# Minibinder variants against a putative pre-16S rRNA nuclease

The target was a bacterial putative pre-16S rRNA nuclease.

Target sequence: MRVLGVDHGRKRIGLALSDVTGTLARPWKTVESTGTARQAADLAAAVDTLLAEPDGLDLIVLGWPRRLSGEPNEQTAEVEKLAARLQTLVPVPVVLQDERLTSREAESLLARREKDWRKRKLMLDAAAAAVILQDYLDSRPGTERAISTSRPEEGGHDGSP

Starting binder sequence: MSEEEKRKREMREALKAFLKDARPLYEELKRKSREAAFSIVKLAFAFYAGQTSPDDPELEEMKEKYKKAKENEESMDEAFEELLSRLREELKKQ

The predicted pose of the binder on its target:
């Protein structure tokens, strides 16, 4: 079924959708963000719209930004908080996709070269979301950072002994 | 203008801007690393997927070239140039 890709940003969120076979990612749209606290609700509204469509939605993939070294950057924690909050609002799994040296660096360099960067950044963000989603679809990502594991205490191994 | 038509127009404008700078950016990033340059190829493929029908056999062919681009710089250069060529043709169809 369909998979939603998300490129998180403080001012804008890029969105991409897969085809119904979950093999090809396509840019969809960009939405303006009015604040980090509202981003999860804005995403959940988009998810509800997709769930109402005949093709539905099976999975949400968020870009998980980190430095080339693998160390967190200033956005890493923001995305983790967004993923956790979004998971409380939507009925489908939310997973994180590593996006070191993804479209973000290329997008930044493109923005430096063009004076009317606002229009270009709007759909560049959707293209960036498609890159994130395509990387996920091509790699068969593991579940080591899946947010849907909201209860780490399964199996009762949290022994107070 | 419908939201769908607005999105298509915005995508075309972003694609035009990308194509203007794509090759010099690709070459600049190659001097840093192959992975950095591949990020431009990823964007080019994302634009191409957005401009073609999901069941277009040319898209499947290009996806195979894209997969090979991950393996070495020669394949990456070939995929990049092919994507630029195809994207320019897609703009002419409009």
């Amino acid at each position: 079924m369909r998979v939603l890709g998300v490129d998180h940003g403080r001012k804008r969120i890029g969105l991409a959708l897969s085809d119904v076979t979950g093999t090809l990612a396509r840019p969809w749209k960009t939405v303006e963000s009015t604040g980090t606290a509202r981003q999860a609700a804005d995403l959940a509204a988009a998810v509800d719209t997709l769930l109402a469509e005949p093709d539905g939605l099976d999975l949400i993939v968020l870009g998980w930004p980190r430095r080339l070294s693998g160390e967190p950057n200033e956005q890493t924690a923001e995305v983790e908080k967004l993923a956790a909050r979004l998971q409380t609002l939507v009925p489908v799994p939310v997973v994180l996709q590593d996006e070191r040296l993804t479209s973000r660096e290329a997008e930044s360099l493109l923005a430096r070269r063009e004076k009317d960067w606002r229009k270009r950044k709007l759909m560049l963000d959707a293209a960036a979301a498609a890159v994130i989603l395509q990387d996920y679809l091509d790699s068969r990502p593991g579940t080591e950072r899946a947010i849907s594991t909201s209860r780490p205490e399964e199996g009762g191994h949290d022994g107070s002994p | 203008m419908s939201e769908e038509e607005k999105r298509k127009r915005e995508m075309r404008e972003a694609l035009k801007a990308f194509l203007k700078d794509a090759r010099p950016l690709y070459e600049e990033l190659k001097r840093k690393s192959r992975e950095a340059a591949f990020s431009i190829v990823k964007l080019a493929f994302a634009f191409y997927a957005g401009q073609t029908s999901p069941d277009d056999p040319e898209l499947e062919e290009m996806k195979e070239k894209y997969k090979k681009a991950k393996e070495n710089e020669e394949s990456m250069d070939e995929a990049f140039e092919e994507l630029l060529s195809r994207l320019r043709e897609e703009l002419k169809k409009q």

All structures and effects on binding were computed rather than measured, with each outcome reflecting how a structure prediction model judged the interface.

## 1. Phe18→Val/Leu25→Asp/Ser39→Arg

In binder helix 1, Phe18 rested on target Leu110, and Leu25 on target Leu109 and Leu110. Binder Ser39, in helix 2, grazed target Leu101, Thr102 and Ala106.

After these mutations, the binder showed a large loss in predicted affinity relative to the starting design. It could not be placed reliably, so contacts offered no explanation. Shrinking one hydrophobic side chain and charging another plausibly spoiled the packing against the target's leucines.

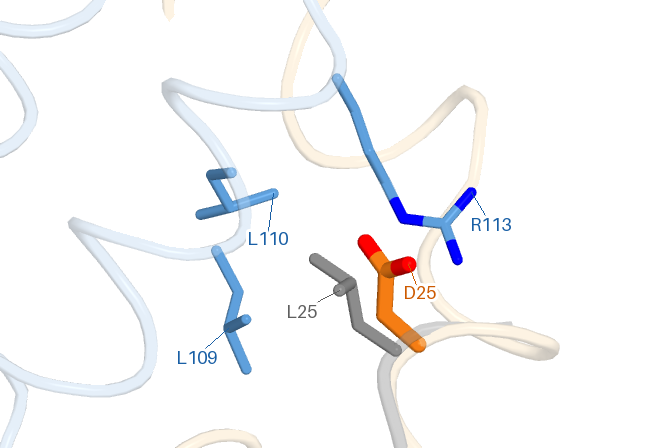
Leu25→Asp overlaid on the earlier pose, with the old side chain gray, the new one orange, and target Leu109, Leu110 and Arg113 blue. The close-ups each come from a single predicted structure, whose polar contacts are dashed; the discussion ignores those that don't recur across predictions.

## 2. Asp21→Leu/Ala46→Leu

Binder Asp21, in helix 1, lay against target Arg113, near the like-charged Glu114. Binder Ala46, in helix 2, touched target Ala127.

With both mutations, the binder's modelled hold loosened. Leu21 met target Glu114, and Leu46 reached target Ala25, Ala130, Val131 and Gln134. However, binder Lys32, Lys42 and Leu43 each lost a contact, suggesting that extra bulk at position 46 displaced helix 2.

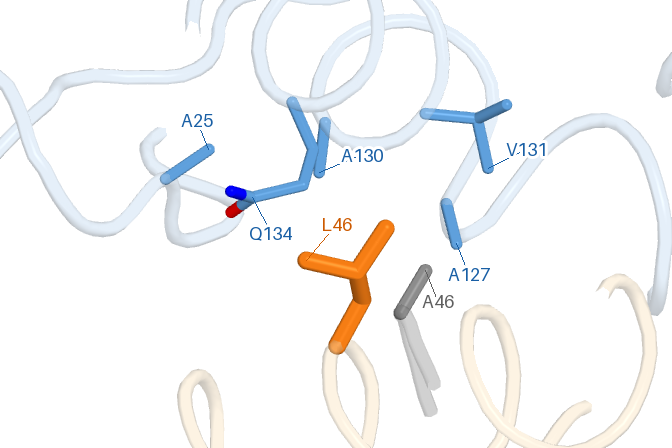
Ala46→Leu with target Ala25, Ala127, Ala130, Val131 and Gln134.

## 3. Met11→Glu/Ala36→Trp/Phe45→Leu

Met11 of binder helix 1 contacted target Pro27 and Met123. In binder helix 2, Ala36 had no consistent partner and Phe45 leaned on target Leu24.

Scored against the target, this variant suffered a large loss in predicted affinity. No dependable binding arrangement emerged. Placing a charge in methionine's nonpolar surroundings may have been costly, although the other mutations could also have contributed.

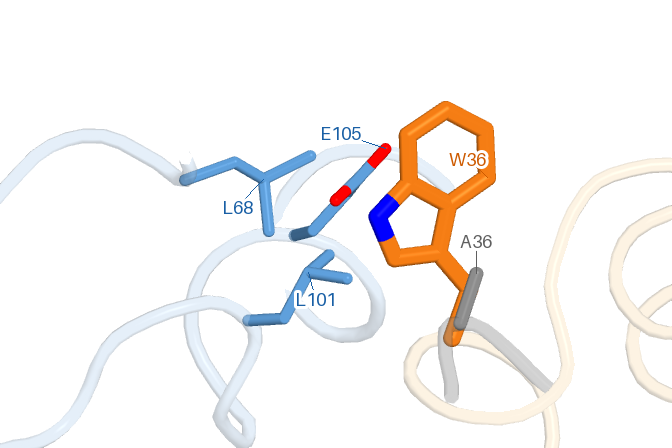
Ala36→Trp overlaid on the earlier pose, with target Leu68, Leu101 and Glu105.

## 4. Lys42→Phe/Thr52→Trp/Ser53→Glu

Lys42 of binder helix 2 lay along target Val131 and formed a salt bridge with target Asp135. In the following loop, Thr52 made a backbone hydrogen bond to target Arg26, which Ser53 only brushed.

The computed effect on binding was a sharp reduction. The binder's position became uncertain, leaving the cause open, but phenylalanine could not have preserved the salt bridge.

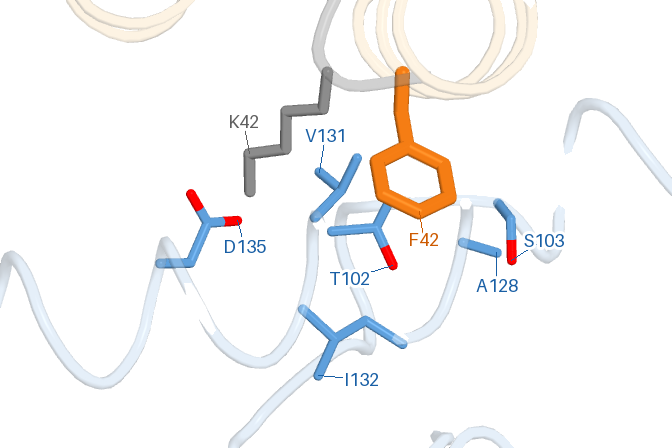
Lys42→Phe with target Ser103, Ala128, Val131 and Asp135.

## 5. Ala14→Leu/Leu29→Tyr/Glu35→Arg

In binder helix 1, Ala14 touched target Met123 and Leu29 touched target Leu109. Glu35 of binder helix 2 skimmed target Leu101.

Predicted binding came out much weaker than for the best design so far. Leu14 reached target Arg120, Met123 and Leu124, Tyr29 kept its partner, and Arg35 approached target Arg100. Binder Leu25, Leu43 and Ala46 lost contacts, perhaps because crowding or charge repulsion shifted the helices.

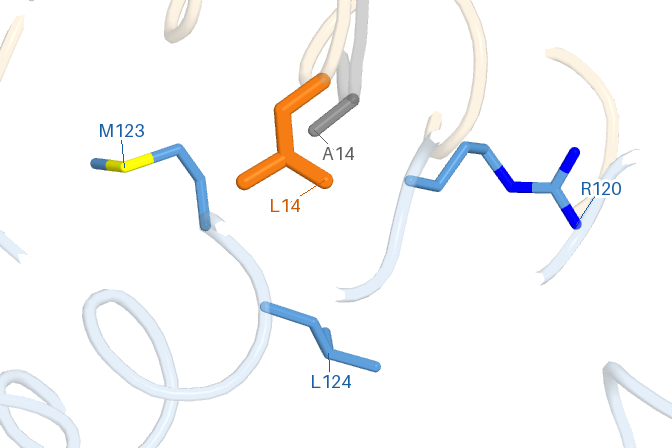
Ala14→Leu with target Arg120, Met123 and Leu124.

## 6. Phe45→Tyr/Ser53→Asp

Binder Phe45 sat against target Leu24, while binder Ser53 made only glancing contact with target Arg26.

Predicted affinity for this variant dropped steeply. Tyr45 left target Leu24 and merely grazed target Gln134, Asp53 had no stable partner, and binder Lys63 lost its hydrogen bond to the backbone of target Thr23. The added hydroxyl may have suited this hydrophobic spot poorly.

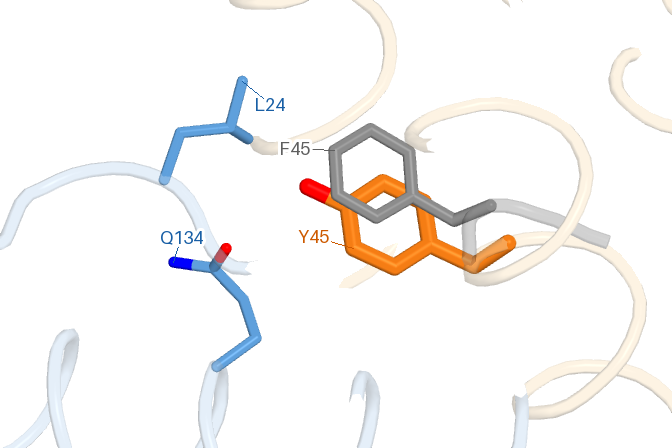
Phe45→Tyr with target Leu24 and Gln134.

## 7. Lys42→Phe/Leu59→Trp

Binder Lys42 engaged target Val131 and Asp135, and Leu59 of binder helix 3 touched target Leu24.

After these mutations, the binder showed a large loss in computed affinity. Phe42 contacted target Ser103, Ala128 and Val131, and Trp59 contacted target Leu24 and Gln134. The salt bridge was gone, and binder Ala14, Leu43 and Phe45 each lost a partner. The new aromatic packing apparently could not replace what it disturbed.

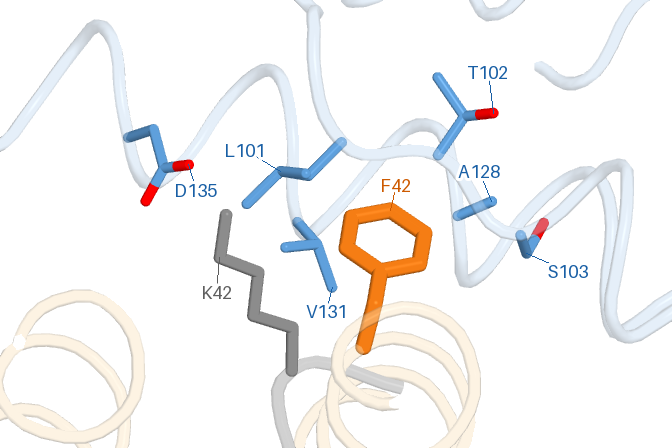
Lys42→Phe with target Ser103, Ala128, Val131 and Asp135.

## 8. Glu10→Lys/Met11→Tyr/Lys42→Met

Glu10 and Met11 of binder helix 1 both touched target Met123, with Met11 also on target Pro27. Binder Lys42 paired with target Asp135.

With these mutations, the predicted hold loosened greatly, and no trustworthy pose remained to explain why. Methionine offered lysine's length without its charge, so losing the salt bridge was one possible cause.

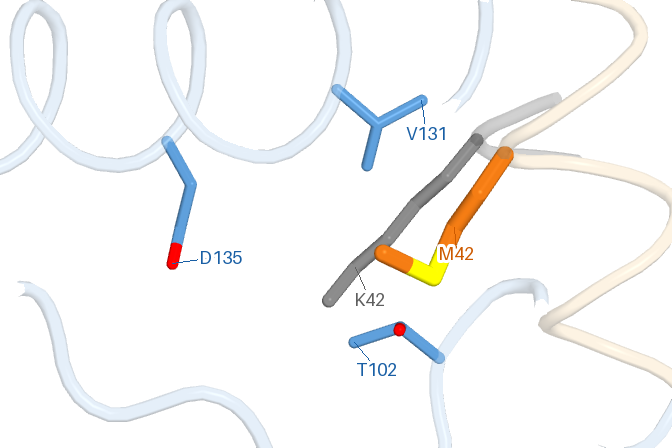
Lys42→Met with target Thr102, Val131 and Asp135.

## 9. Arg7→Met/Phe47→Trp/Ala49→Tyr

Arg7 of binder helix 1 lay against target Trp28 and the like-charged Lys29. In binder helix 2, Phe47 touched target Ala127, while Ala49 touched target Leu24 and made a backbone hydrogen bond to target Arg26.

Assessed against the target, the variant registered a large loss in predicted affinity. It found no convincing placement, possibly because the two enlarged side chains kept helix 2 from seating.

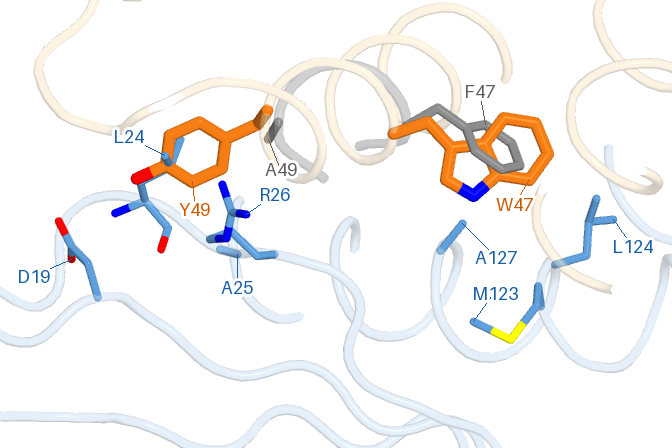
Ala49→Tyr/Phe47→Trp overlaid on the earlier pose, with target Leu24, Arg26, Met123 and Ala127.

## 10. Lys20→Arg/Ser39→Asn

Lys20 of binder helix 1 just reached target Glu114, and binder Ser39 lightly touched target Leu101, Thr102 and Ala106.

Judged against the best design so far, the modelled effect on binding was a reduction. Arg20 gained a salt bridge with target Glu114, and Asn39 settled on target Leu101. Binder Leu43 traded target Ser103 for Leu124, hinting that the larger residue at 39 nudged helix 2.

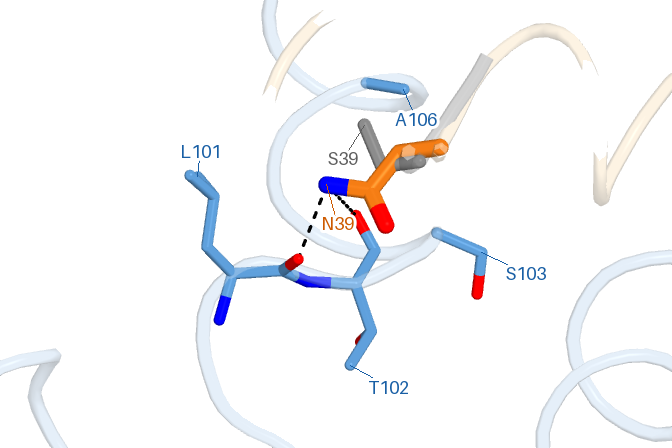
Ser39→Asn with target Leu101, Thr102, Ser103 and Ala106.

## 11. Arg7→Ala/Glu10→Asp/Lys20→Arg

Along binder helix 1, Arg7 contacted target Trp28 and Lys29, Glu10 contacted target Met123, and Lys20 brushed target Glu114.

Predicted binding came out about equal to the starting design, which was retained. Ala7 only grazed target Met123, Asp10 stayed on it, and Arg20 again bridged to target Glu114. Either these contacts mattered little, or better electrostatics offset the lost packing.

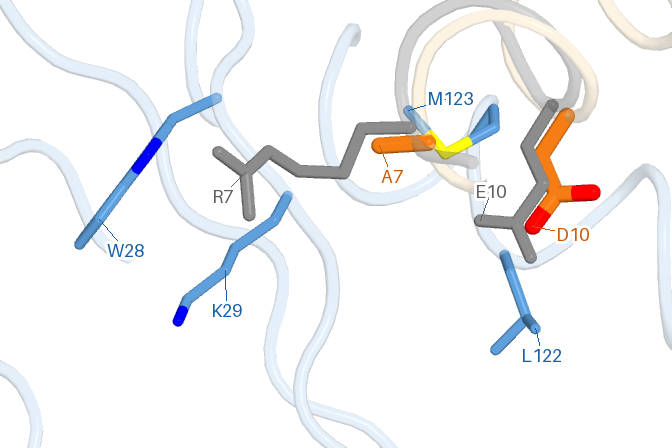
Arg7→Ala/Glu10→Asp with target Trp28, Lys29, Leu122 and Met123.

## 12. Ala49→Val/Lys63→Arg

Binder Ala49 touched target Leu24 and made a backbone hydrogen bond to target Arg26. Lys63 of binder helix 3 hydrogen-bonded to the backbone of target Thr23 and formed a salt bridge with target Asp138.

Predicted affinity rose substantially, and both mutations were carried forward. Val49 kept alanine's interactions and added packing against target Arg26. Arg63 kept the salt bridge and lay across target Thr23 and Leu24, although binder Met11 left target Pro27. Fuller coverage of this target loop and strand probably helped, but neither mutation was tested alone.

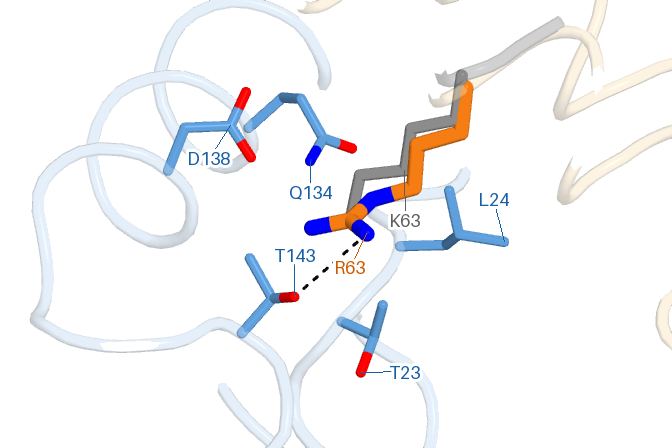
Lys63→Arg with target Thr23, Leu24, Gln134 and Asp138.

## 13. Glu10→Leu/Lys32→Asn/Leu43→Thr

In binder helix 1, Glu10 touched target Met123 and Lys32 formed a salt bridge with target Glu105. Leu43 of binder helix 2 nestled among target Ser103, Ala106, Glu107 and Ala127.

After these mutations, the binder showed a large loss in predicted affinity relative to variant 12. Leu10 stayed on target Met123, but Asn32 only skimmed target Leu109, and Thr43 scarcely reached target Ala127 and Val131. An underfilled site at 43 and the missing salt bridge were both likely costs.

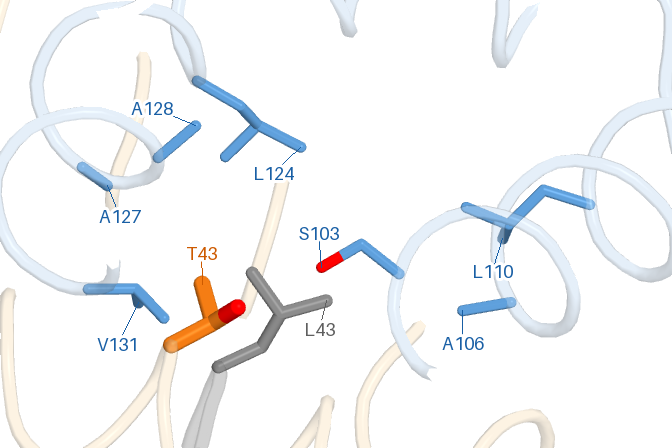
Leu43→Thr with target Ser103, Ala106, Ala127 and Val131.

## 14. Ala14→Ser/Asp21→Asn/Arg88→Lys

Binder Ala14 rested on target Met123, and binder Asp21 on target Arg113, close to the negative Glu114. Arg88 of binder helix 4 had no lasting target contact.

With these mutations, the modelled hold tightened, and all three were carried forward. Ser14 hydrogen-bonded to the backbone of target Met123. Asn21 contacted target Leu110 and Arg113 and hydrogen-bonded to target Glu114. The new bonds and relief of repulsion plausibly outweighed the loss of backbone hydrogen bonds from binder Val49 and Thr52 to target Arg26, though individual contributions remained unresolved.

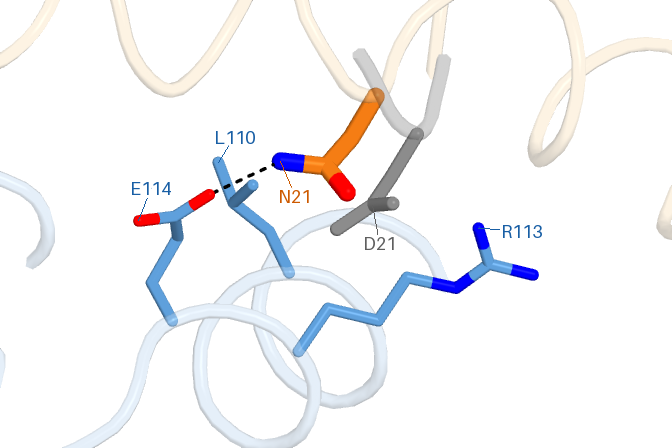
Asp21→Asn with target Leu110, Arg113 and Glu114.

## 15. Arg7→Glu/Leu15→Ala/Ala17→Ile

In binder helix 1, Arg7 sat near target Lys29, Leu15 had no regular target partner, and Ala17 touched target Glu114.

Scored against the target, this variant showed essentially no change in predicted affinity, so variant 14 remained the best design so far. Glu7 met target Lys29, and Ile17 spread over target Glu114, Trp117 and Arg120. Contacts elsewhere were both gained and lost, and may have cancelled out.

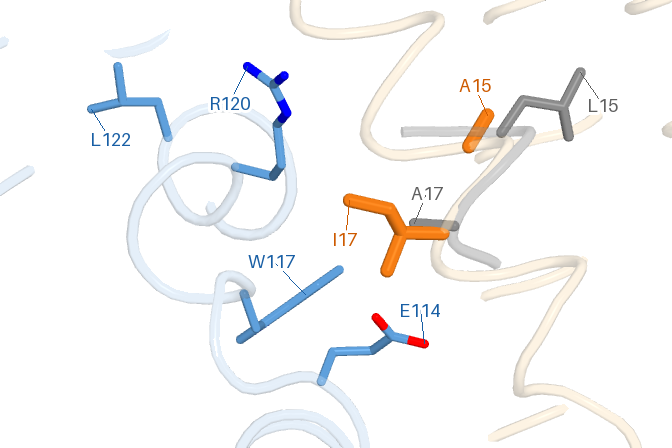
Ala17→Ile/Leu15→Ala with target Glu114, Trp117, Arg120 and Leu122.

## 16. Arg7→Glu/Ala17→Ile/Asp55→Gly

Binder Arg7 lay near target Lys29, and binder Ala17 against target Glu114. Asp55, in the loop after binder helix 2, made no persistent target contact.

The computed effect on binding was a reduction. Glu7 only brushed target Trp28, Lys29 and Met123, while Ile17 contacted target Glu114 and Arg120. Gly55 stayed off the interface. Contacts did not clearly explain the decline. Glycine may have loosened the loop, but this variant also differed from the previous one at position 15.

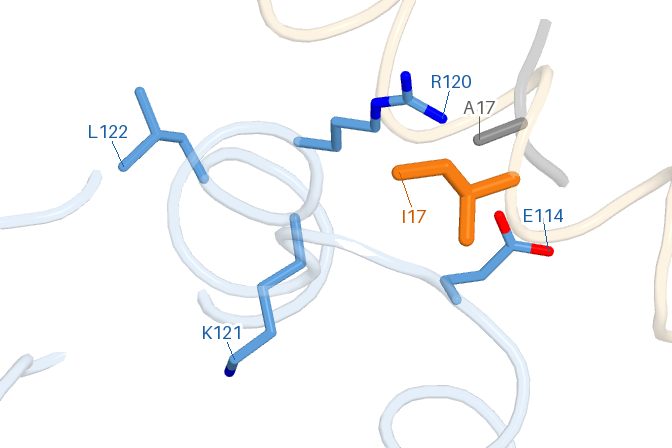
Ala17→Ile with target Glu114, Arg120, Lys121 and Leu122.

## 17. Ala17→Ser/Glu35→Leu/Gly50→Ser

Binder Ala17 touched target Glu114. In binder helix 2, Glu35 grazed target Leu101 and Ser103, and Gly50 grazed target Arg26 and Pro27.

Predicted binding came out much weaker than for the best design so far. Yet Ser17 hydrogen-bonded to target Arg120, Leu35 met target Leu101, and Ser50 met target Pro27, so the new contacts did not account for the result. Position 50 may have needed glycine's small size or backbone freedom.

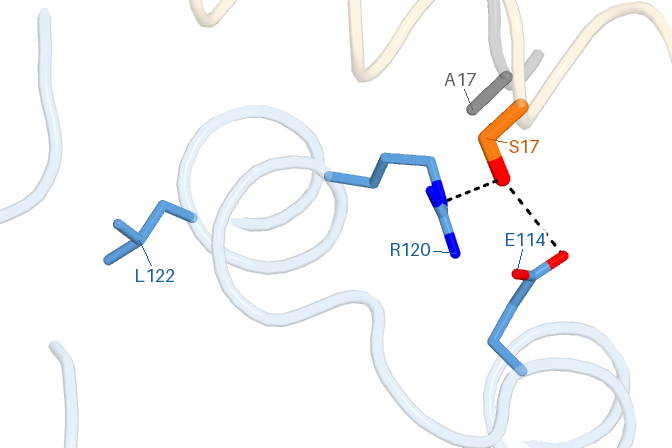
Ala17→Ser with target Glu114, Arg120 and Leu122.

## 18. Lys42→Arg/Leu43→Phe/Ala46→Arg

In binder helix 2, Lys42 engaged target Val131 and Asp135, and Leu43 lay against target Ala106, Glu107 and Ala127. Binder Ala46 lightly touched target Ala25, Pro27, Ala127, Ala130 and Val131.

Predicted affinity fell sharply, and the binder could not be positioned with confidence. Three larger side chains probably overcrowded this face, with Arg46 also bringing a charge into nonpolar surroundings.

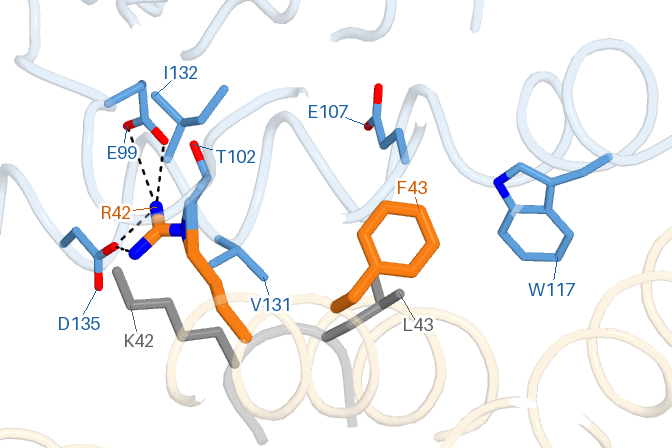
Leu43→Phe/Lys42→Arg with target Thr102, Glu107, Val131 and Asp135.

## The final design and what the predictions favored

Variant 14 was best overall, differing from the start by Ala14→Ser/Asp21→Asn/Ala49→Val/Lys63→Arg/Arg88→Lys. Its interface was confidently modelled, and its predicted binding was far stronger than that of the starting design.

Final binder sequence: MSEEEKRKREMRESLKAFLKNARPLYEELKRKSREAAFSIVKLAFAFYVGQTSPDDPELEEMREKYKKAKENEESMDEAFEELLSRLKEELKKQ

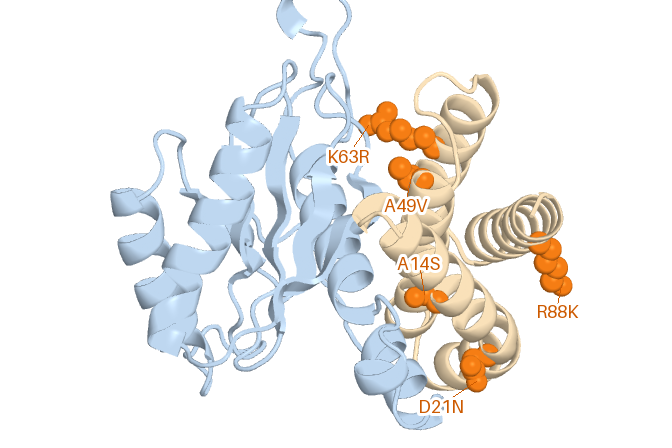
The final complex, with the target pale blue, the binder pale orange and the side chains that differ from the start as orange spheres.

Because every variant combined mutations, preferences at single positions were inferences. The predictions favored hydrophobic binder residues along the interface: Met11 on target Pro27 and Met123; Phe18, Leu25 and Leu29 around target Leu109 and Leu110; Leu43 and Phe47 on target Ala127; and Phe45, Val49 and Leu59 around target Leu24.

They also favored positive charges at binder positions 42 and 63, where lysine and arginine paired with target Asp135 and Asp138, respectively. Neutral hydrogen-bonding side chains suited binder positions 14 and 21, with serine facing the backbone of target Met123 and asparagine facing target Glu114.

The predictions argued against putting charges into the hydrophobic patches, removing the charge at binder position 42, replacing Leu43 or Phe45, and enlarging Ser39, Ala46 or Gly50. Bulkier residues often added contacts while predicted binding fell, whereas the predicted gains came from modest substitutions that refined the existing fit.